Scientist: How does a small helical binder grip a surface where exposed leucines, alanines and prolines lie among charged side chains? That is the problem at this site on bacterial arsenate reductase.

The target sequence is: MSPCTIYHNPQCSTSRNALALMRERGVEPQIIEYLKTPPDRATLQSLIAASGRPVSDFVRRKEALFDELNLGGESVTDAERLDALAAHPRLLERPIVVTERGTRLGRPVDAVLDILPPTAA

The starting binder is: GPPGPDDGLSPEERREERQAARRWRAMLRALPSMTEAQAYAELPRMNPESARAMRDVIARDFAARNQ

Predicted structure:
């Protein structure tokens, strides 16, 4: 049994699609609803580093919080972004998928395929 | 009715979220003029996620000042 995790929002179609994709590949992950059980800063930092993507990709620009916290400024640092993500879970881009093969932000959702086992057929 | 899938917040929850964001920003703005004791004393006024995150900010900031 592989320790697999999805940081999930059931109200988000991309997040639901990623979970369905994991299940189609025979993976039943631990589901962390990050709005209910928010990851701390250290966890966020590790997830983002493991993903190989910049911290800014994990900050949802669509949220009113993005503008209210001035996270689009040219002088905003990754440390400030991480602090904001930890303090305000709604800012977190989702889904984030972790398997023994790696960590991916599921945007696009097909990025998750890289870290899933091949089709069982 | 309820907001769309990517929003999910009631008007009251949006108000609470904005208040949390304003408190976060206000804390960051005031931090340079606080003592360490004053900064840690503010944490109980913040929601759990913000307080946990701000504790890390305070620790880093005062470590840098005390070099």
């Amino acid at each position: 049994m592989s320790p697999c995790t999805i940081y999930h929002n059931p109200q988000c179609s991309t997040s639901r699609n990623a979970l369905a994709l994991m299940r189609e590949r025979g993976v039943e992950p631990q589901i962390i609803e990050y709005l209910k059980t928010p990851p701390d800063r250290a966890t966020l930092q590790s997830l983002i580093a493991a993903s190989g993507r910049p911290v800014s990709d994990f900050v949802r620009r669509k949220e009113a919080l993005f503008d209210e916290l001035n996270l689009g400024g040219e002088s905003v640092t990754d440390a400030e972004r991480l602090d904001a993500l930890a303090a305000h879970p709604r800012l977190l881009e989702r889904p984030i998928v972790v398997t023994e093969r790696g960590t991916r932000l599921g945007r696009p959702v097909d990025a998750v395929l890289d870290i899933l086992p091949p089709t069982a057929a | 009715g309820p907001p769309g899938p990517d929003d999910g917040l009631s008007p009251e929850e949006r108000r609470e979220e904005r208040q949390a964001a304003r408190r976060w920003r206000a804390m960051l703005r005031a931090l340079p003029s606080m003592t360490e004791a004053q900064a840690y004393a503010e944490l109980p006024r913040m929601n759990p996620e913000s307080a946990r995150a701000m504790r890390d900010v305070i620790a880093r900031d005062f470590a840098a000042r005390n070099q």

Colleague: It has to cover the nonpolar patches while giving nearby charges a partner or access to water. Its first helix lies against the target's Leu65, Glu68 and Leu69, and its third runs past the target's Pro38, Asp83 and Ala87. Every structure and binding effect here is a computed prediction, not a measurement.

Scientist: Call the best design so far the reference. The first step changes binder Ala21 to Val and Ala53 to Phe. Ala21 rests on the target's Leu69, and Ala53 on its Ala86 and Ala87. What happens?

Colleague: Predicted affinity falls sharply, and no reliable binding arrangement emerges. Larger side chains may crowd the helices off the target, but neither substitution can be singled out.

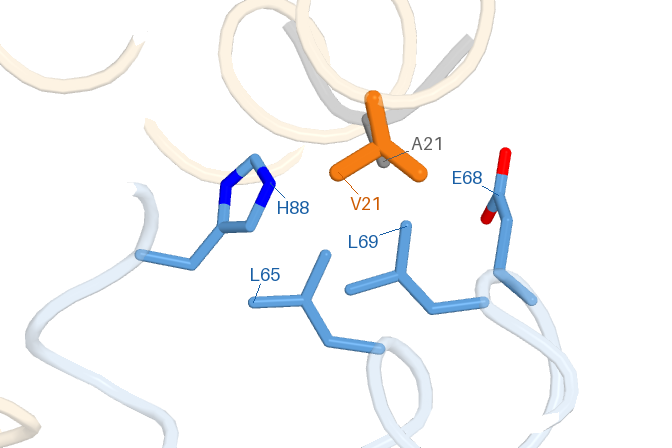
Ala21 to Val, overlaid on the reference pose near target Leu65, Glu68, Leu69 and His88, with the old side chain gray, the new one orange and target residues blue. Each close-up shows one of several predicted models, with close polar atoms joined by dashes; only those that persist from model to model count as bonds in the text.

Scientist: And binder Ala21 to Ile alone, at that same contact with target Leu69?

Colleague: Again there is a steep fall in predicted affinity, with the binder's placement uncertain. A bulky, branched residue probably lacks room here.

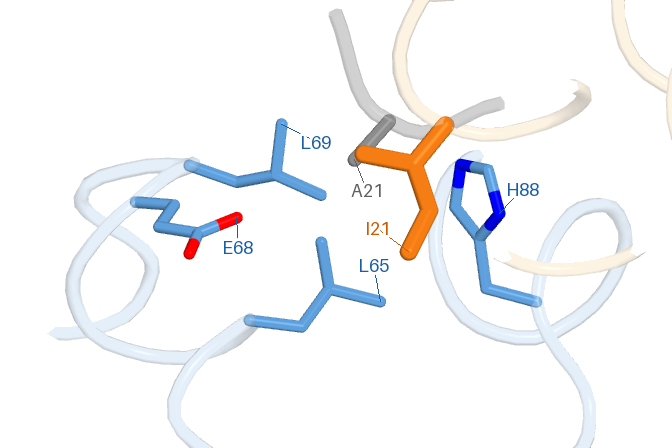
Ala21 to Ile, with target Leu65, Glu68, Leu69 and His88.

Scientist: Binder Ser50 hydrogen-bonds to the backbone of target Ala87. What about Ser50 to Tyr?

Colleague: Predicted affinity falls a long way, leaving no dependable model of the complex. Tyrosine keeps a hydroxyl, but at the far end of a ring, presumably too far out to make serine's bond.

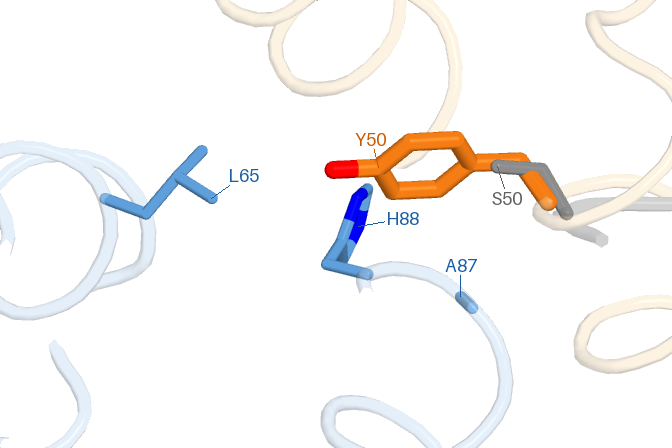
Ser50 to Tyr, overlaid on the reference pose near target Leu65, Ala87 and His88.

Scientist: Next are Pro5 to Glu and Asp6 to Lys, in the binder's opening loop. Pro5 grazes target Gln11, and Asp6 forms a salt bridge with target Arg94.

Colleague: Predicted affinity rises, and both substitutions enter the reference. Neither new residue holds a lasting contact with the target, so the contacts don't explain the gain, and we can't divide the credit.

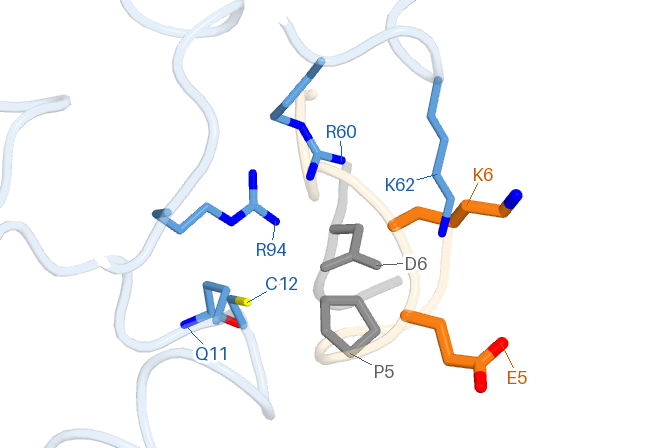
Pro5 to Glu and Asp6 to Lys, with target Gln11, Cys12, Arg60, Lys62 and Arg94.

Scientist: In the binder's third helix, take Glu49 to Gln and Asp56 to Ser. Glu49 lies against target Pro38 and Pro89, while Asp56 only brushes target Arg41.

Colleague: The pair makes predicted affinity fall. Gln49 keeps both prolines and adds target Ala87, while Ser56 has no stable contact. However, binder Ser50 and Arg52 lose their hydrogen bonds to the target backbone at Ala87, Pro38 and Pro39. That may be the cost, and either substitution could cause it.

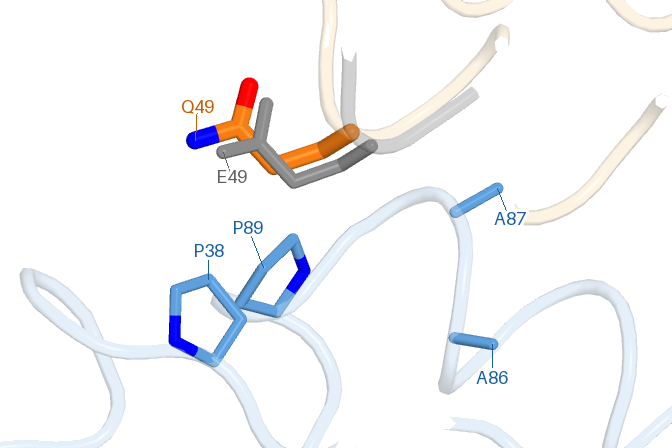
Glu49 to Gln, with target Pro38, Ala86, Ala87 and Pro89.

Scientist: What of binder Arg52 to Ser with Val57 to His? Arg52 bonds to the backbone of target Pro38 and Pro39 and leans on Asp40, and Val57 sits against target Asp83.

Colleague: Predicted affinity falls heavily, and the binder has no trustworthy position. Serine is probably too short to replace arginine's hydrogen bonds, though the histidine could also be responsible.

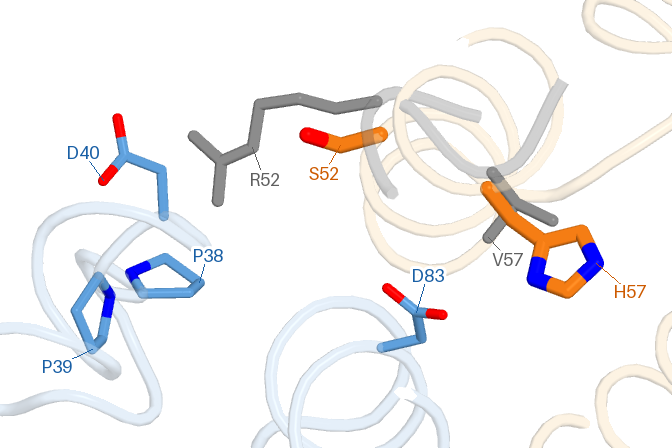
Arg52 to Ser and Val57 to His, overlaid on the reference pose near target Pro38, Pro39, Asp40 and Asp83.

Scientist: Binder Arg60 forms a salt bridge with target Asp83, close to the positive charge of target Arg41. How does Arg60 to Lys fare?

Colleague: It brings a large fall in predicted affinity, with no well-defined complex. Charge alone seems insufficient, and arginine's reach or its broad hydrogen-bonding group may matter.

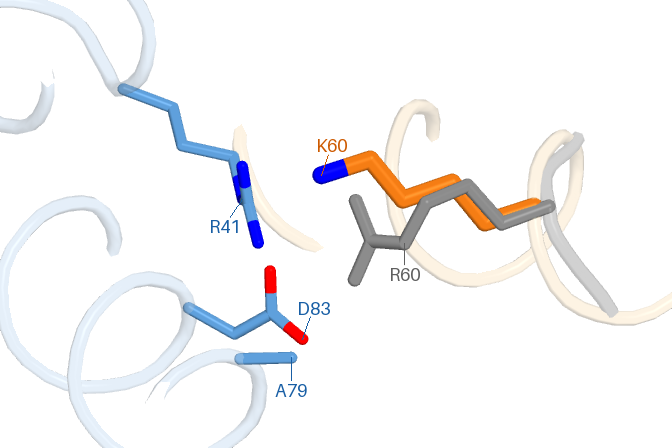
Arg60 to Lys, overlaid on the reference pose near target Arg41, Ala79 and Asp83.

Scientist: Then binder Arg22 to Met? Arg22 pairs with target Glu68 in the starting design, but only skims it in this reference.

Colleague: Predicted affinity falls drastically, and the docking becomes unreliable. So light a contact hardly explains that, although a positive charge near the glutamate may help even without a tight pair.

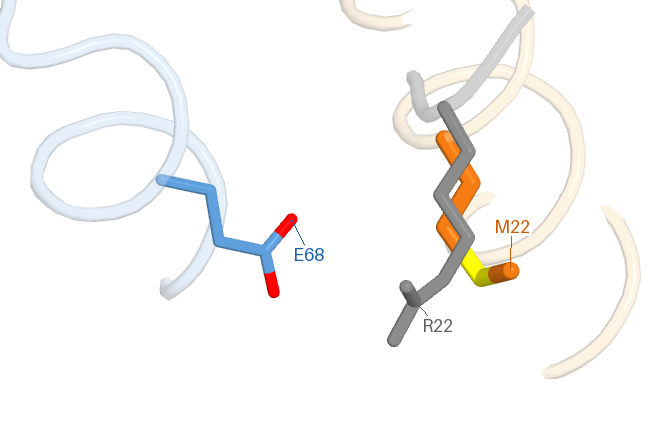
Arg22 to Met, with target Glu68.

Scientist: Back to the binder residue bridging to target Asp83 beside Arg41: what does Arg60 to Ser do?

Colleague: Predicted affinity falls far below the reference, again without a credible arrangement. Serine removes any repulsion from Arg41 but cannot form the bridge. Together with lysine, it suggests a need for arginine itself.

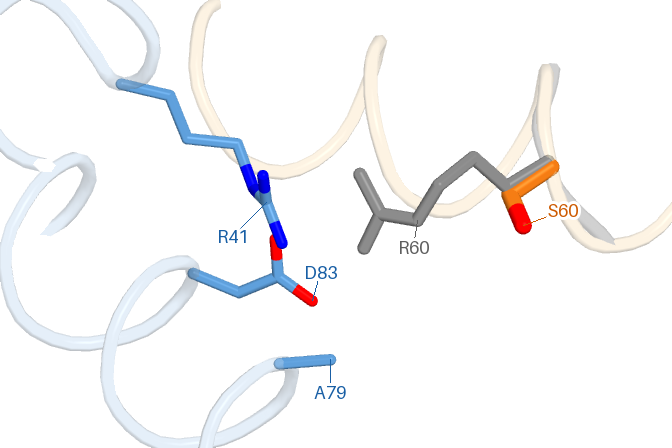
Arg60 to Ser, overlaid on the reference pose near target Arg41, Ala79 and Asp83.

Scientist: Binder Arg25 hydrogen-bonds to the backbone of target Glu68 and lies along Leu69. What about Arg25 to Lys?

Colleague: Here predicted affinity rises, and the lysine is carried forward. It preserves both contacts and adds a salt bridge to Glu68. Its compact charged tip apparently suits a spot where it can reach backbone and carboxylate together.

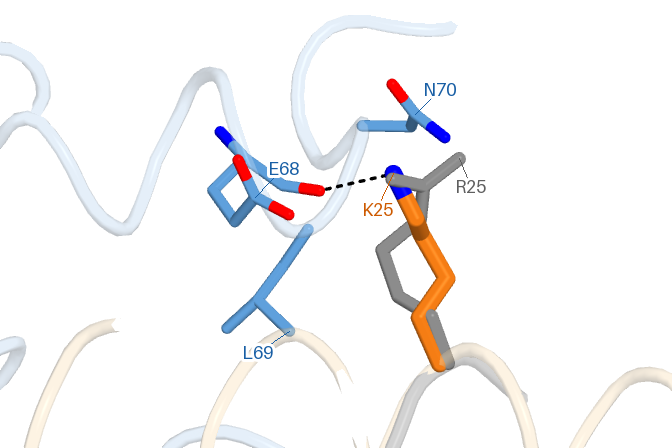
Arg25 to Lys, with target Glu68, Leu69 and Asn70.

Scientist: Now Asp7 to Val, in the binder's loop. Asp7 begins in a salt bridge with target Arg90, but here is only in faint contact with it.

Colleague: The result is a fall in predicted affinity. Valine merely brushes target Gln11. This loop position may prefer a polar or charged residue, though the contacts offer little evidence.

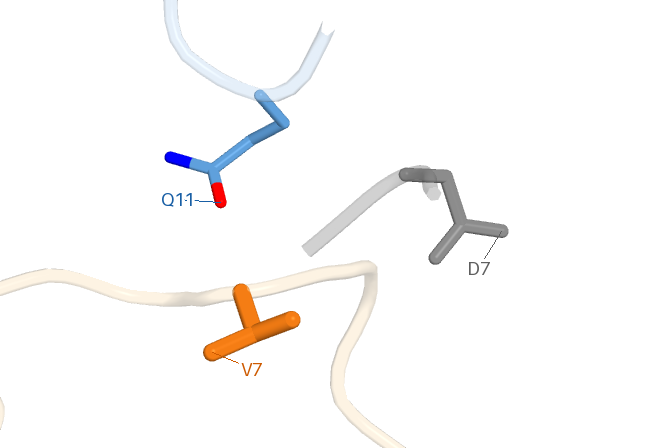
Asp7 to Val, with the old binder overlaid on the new pose near target Gln11.

Scientist: And binder Glu49 to Val by itself, where glutamate meets target Pro38 and Pro89?

Colleague: Predicted affinity rises, so Val49 joins the reference. It touches both prolines and Ala87, a nonpolar patch that plausibly suits valine better than a carboxylate. Glutamine reaches the same residues in the earlier pair, so the added contact alone may not be what counts.

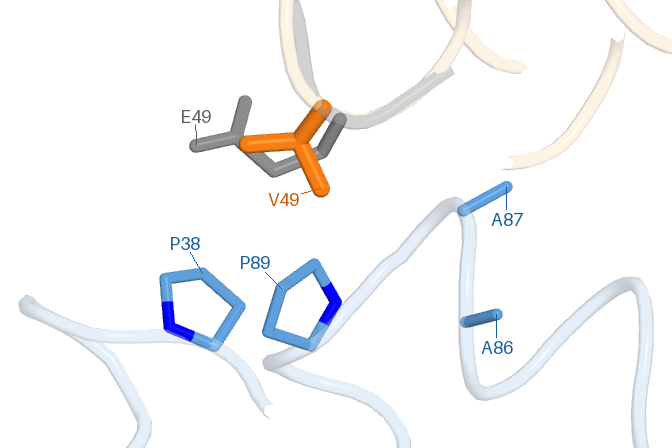
Glu49 to Val, with target Pro38, Ala86, Ala87 and Pro89.

Scientist: Binder Gly4 has no persistent contact with the target. What comes of Gly4 to Asp?

Colleague: Predicted affinity is essentially unchanged, and the reference keeps glycine. Aspartate finds no regular partner either, which is consistent with a position outside the interface.

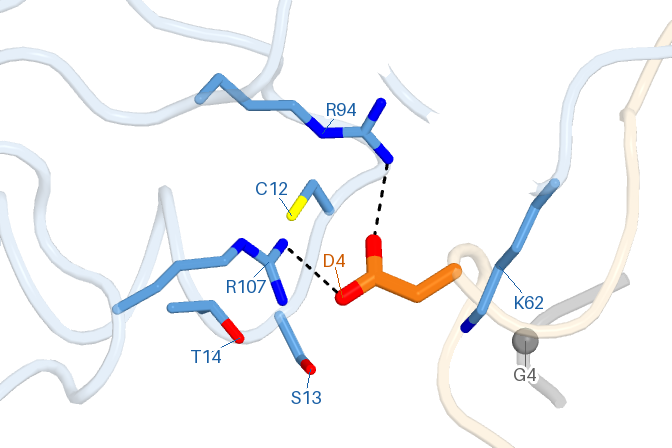
Gly4 to Asp, with the old binder overlaid on the new pose near target Cys12, Ser13, Thr14, Lys62, Arg94 and Arg107.

Scientist: Consider binder Ala53 to Val, where alanine sits on target Ala86 and Ala87.

Colleague: Predicted affinity falls. Valine also reaches target Asp83, but the binder shifts. Its Ala21 trades target Leu69 for Leu65, its Glu17 leaves Leu65, its Lys25 loses the backbone bond to Glu68, and its Arg14 approaches the like charge of target Arg90. Extra bulk on one helix seems to unseat the other.

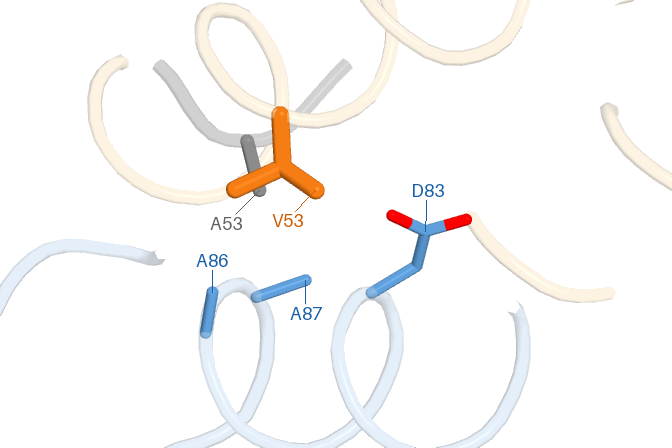
Ala53 to Val, with target Asp83, Ala86 and Ala87.

Scientist: Binder Ala21 now touches both Glu68 and Leu69 of the target. What about Ala21 to Pro?

Colleague: The fall in predicted affinity is large. Proline contacts target Leu65 instead. Binder Leu9 loses target Arg90 and binder Glu17 loses Leu65, although binder Asp56 gains a contact with target Arg41. Lacking a backbone NH, proline probably distorts the helix.

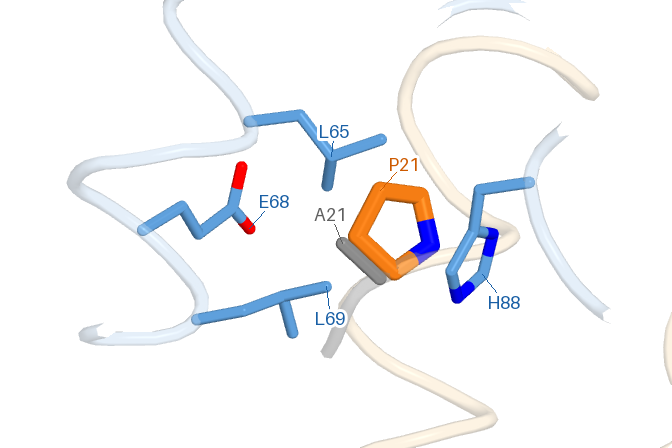
Ala21 to Pro, with target Leu65, Glu68, Leu69 and His88.

Scientist: In this reference, binder Asp7 lies near another negative charge, target Glu63. How does Asp7 to Tyr do?

Colleague: Predicted affinity falls. Like valine, tyrosine only grazes target Gln11. Both may give up a useful charge without finding a surface to cover, but the contacts leave the cause unclear.

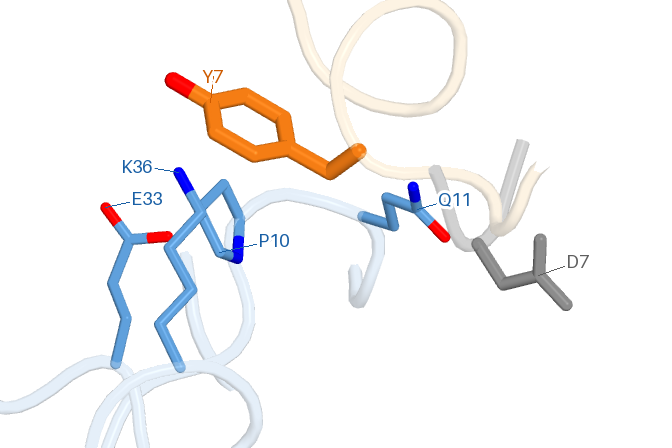
Asp7 to Tyr, with the old binder overlaid on the new pose near target Pro10, Gln11, Glu33 and Lys36.

Scientist: And binder Ala21 to Met, at its contact with target Glu68 and Leu69?

Colleague: Predicted affinity falls, though less than with isoleucine or proline. Methionine lies against target Leu65 and His88 instead. Binder Glu17 leaves Leu65 and leans on target Arg90, binder Arg14 nears that same arginine, and binder Lys25 loses its backbone bond. A flexible chain can perhaps find room, but only by disturbing its neighbors.

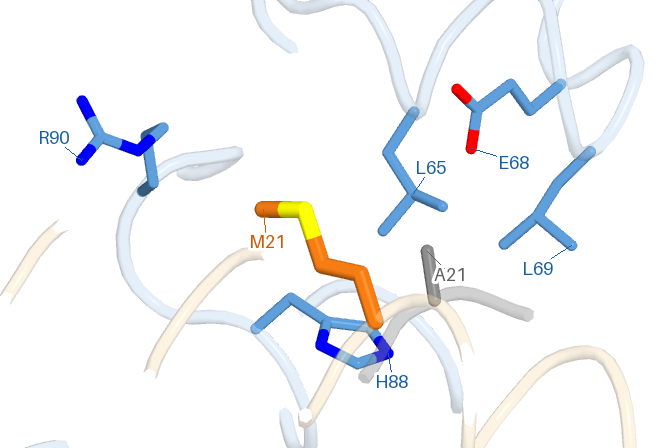
Ala21 to Met, with target Leu65, Glu68, Leu69, His88 and Arg90.

Scientist: Which design is best overall?

Colleague: The one combining Pro5 to Glu, Asp6 to Lys, Arg25 to Lys and Glu49 to Val. Its predicted affinity is far above the start, and its interface is modelled with confidence.

Its sequence is: GPPGEKDGLSPEERREERQAARRWKAMLRALPSMTEAQAYAELPRMNPVSARAMRDVIARDFAARNQ

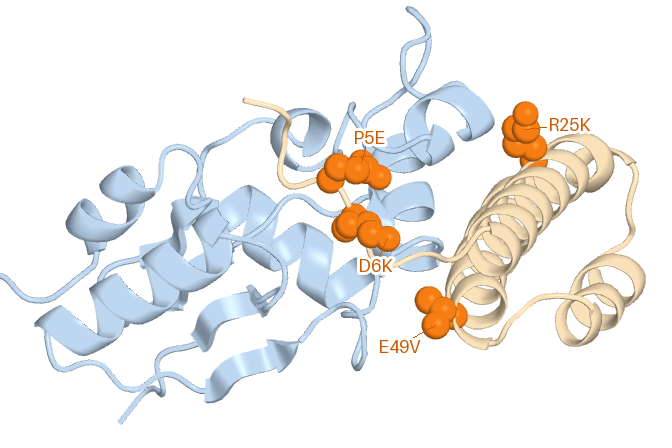
The final complex, with the target pale blue, the binder pale orange and side chains that differ from the start as orange spheres.

Scientist: So what does this target want from a binder?

Colleague: The predictions favor small residues where the helices press close: alanine at binder positions 21 and 53, and serine at 50 to bond with the backbone of target Ala87. They favor nonpolar valine at 49 over the target's prolines, lysine at 25 and arginine at 22 by target Glu68, and arginine at 60 for target Asp83.

Binder Arg52 and Val57 look worth keeping, though they are only changed together. Binder Leu9 and Glu17 against target Arg90, and Trp24 against target Asp83, Ala87 and His88, also carry the modelled interface but go untested. In the loop, the predictions favor Glu5 with Lys6, and retaining Asp7. They argue against bulk at 21, 50 and 53, proline at 21, and assuming that lysine and arginine are interchangeable.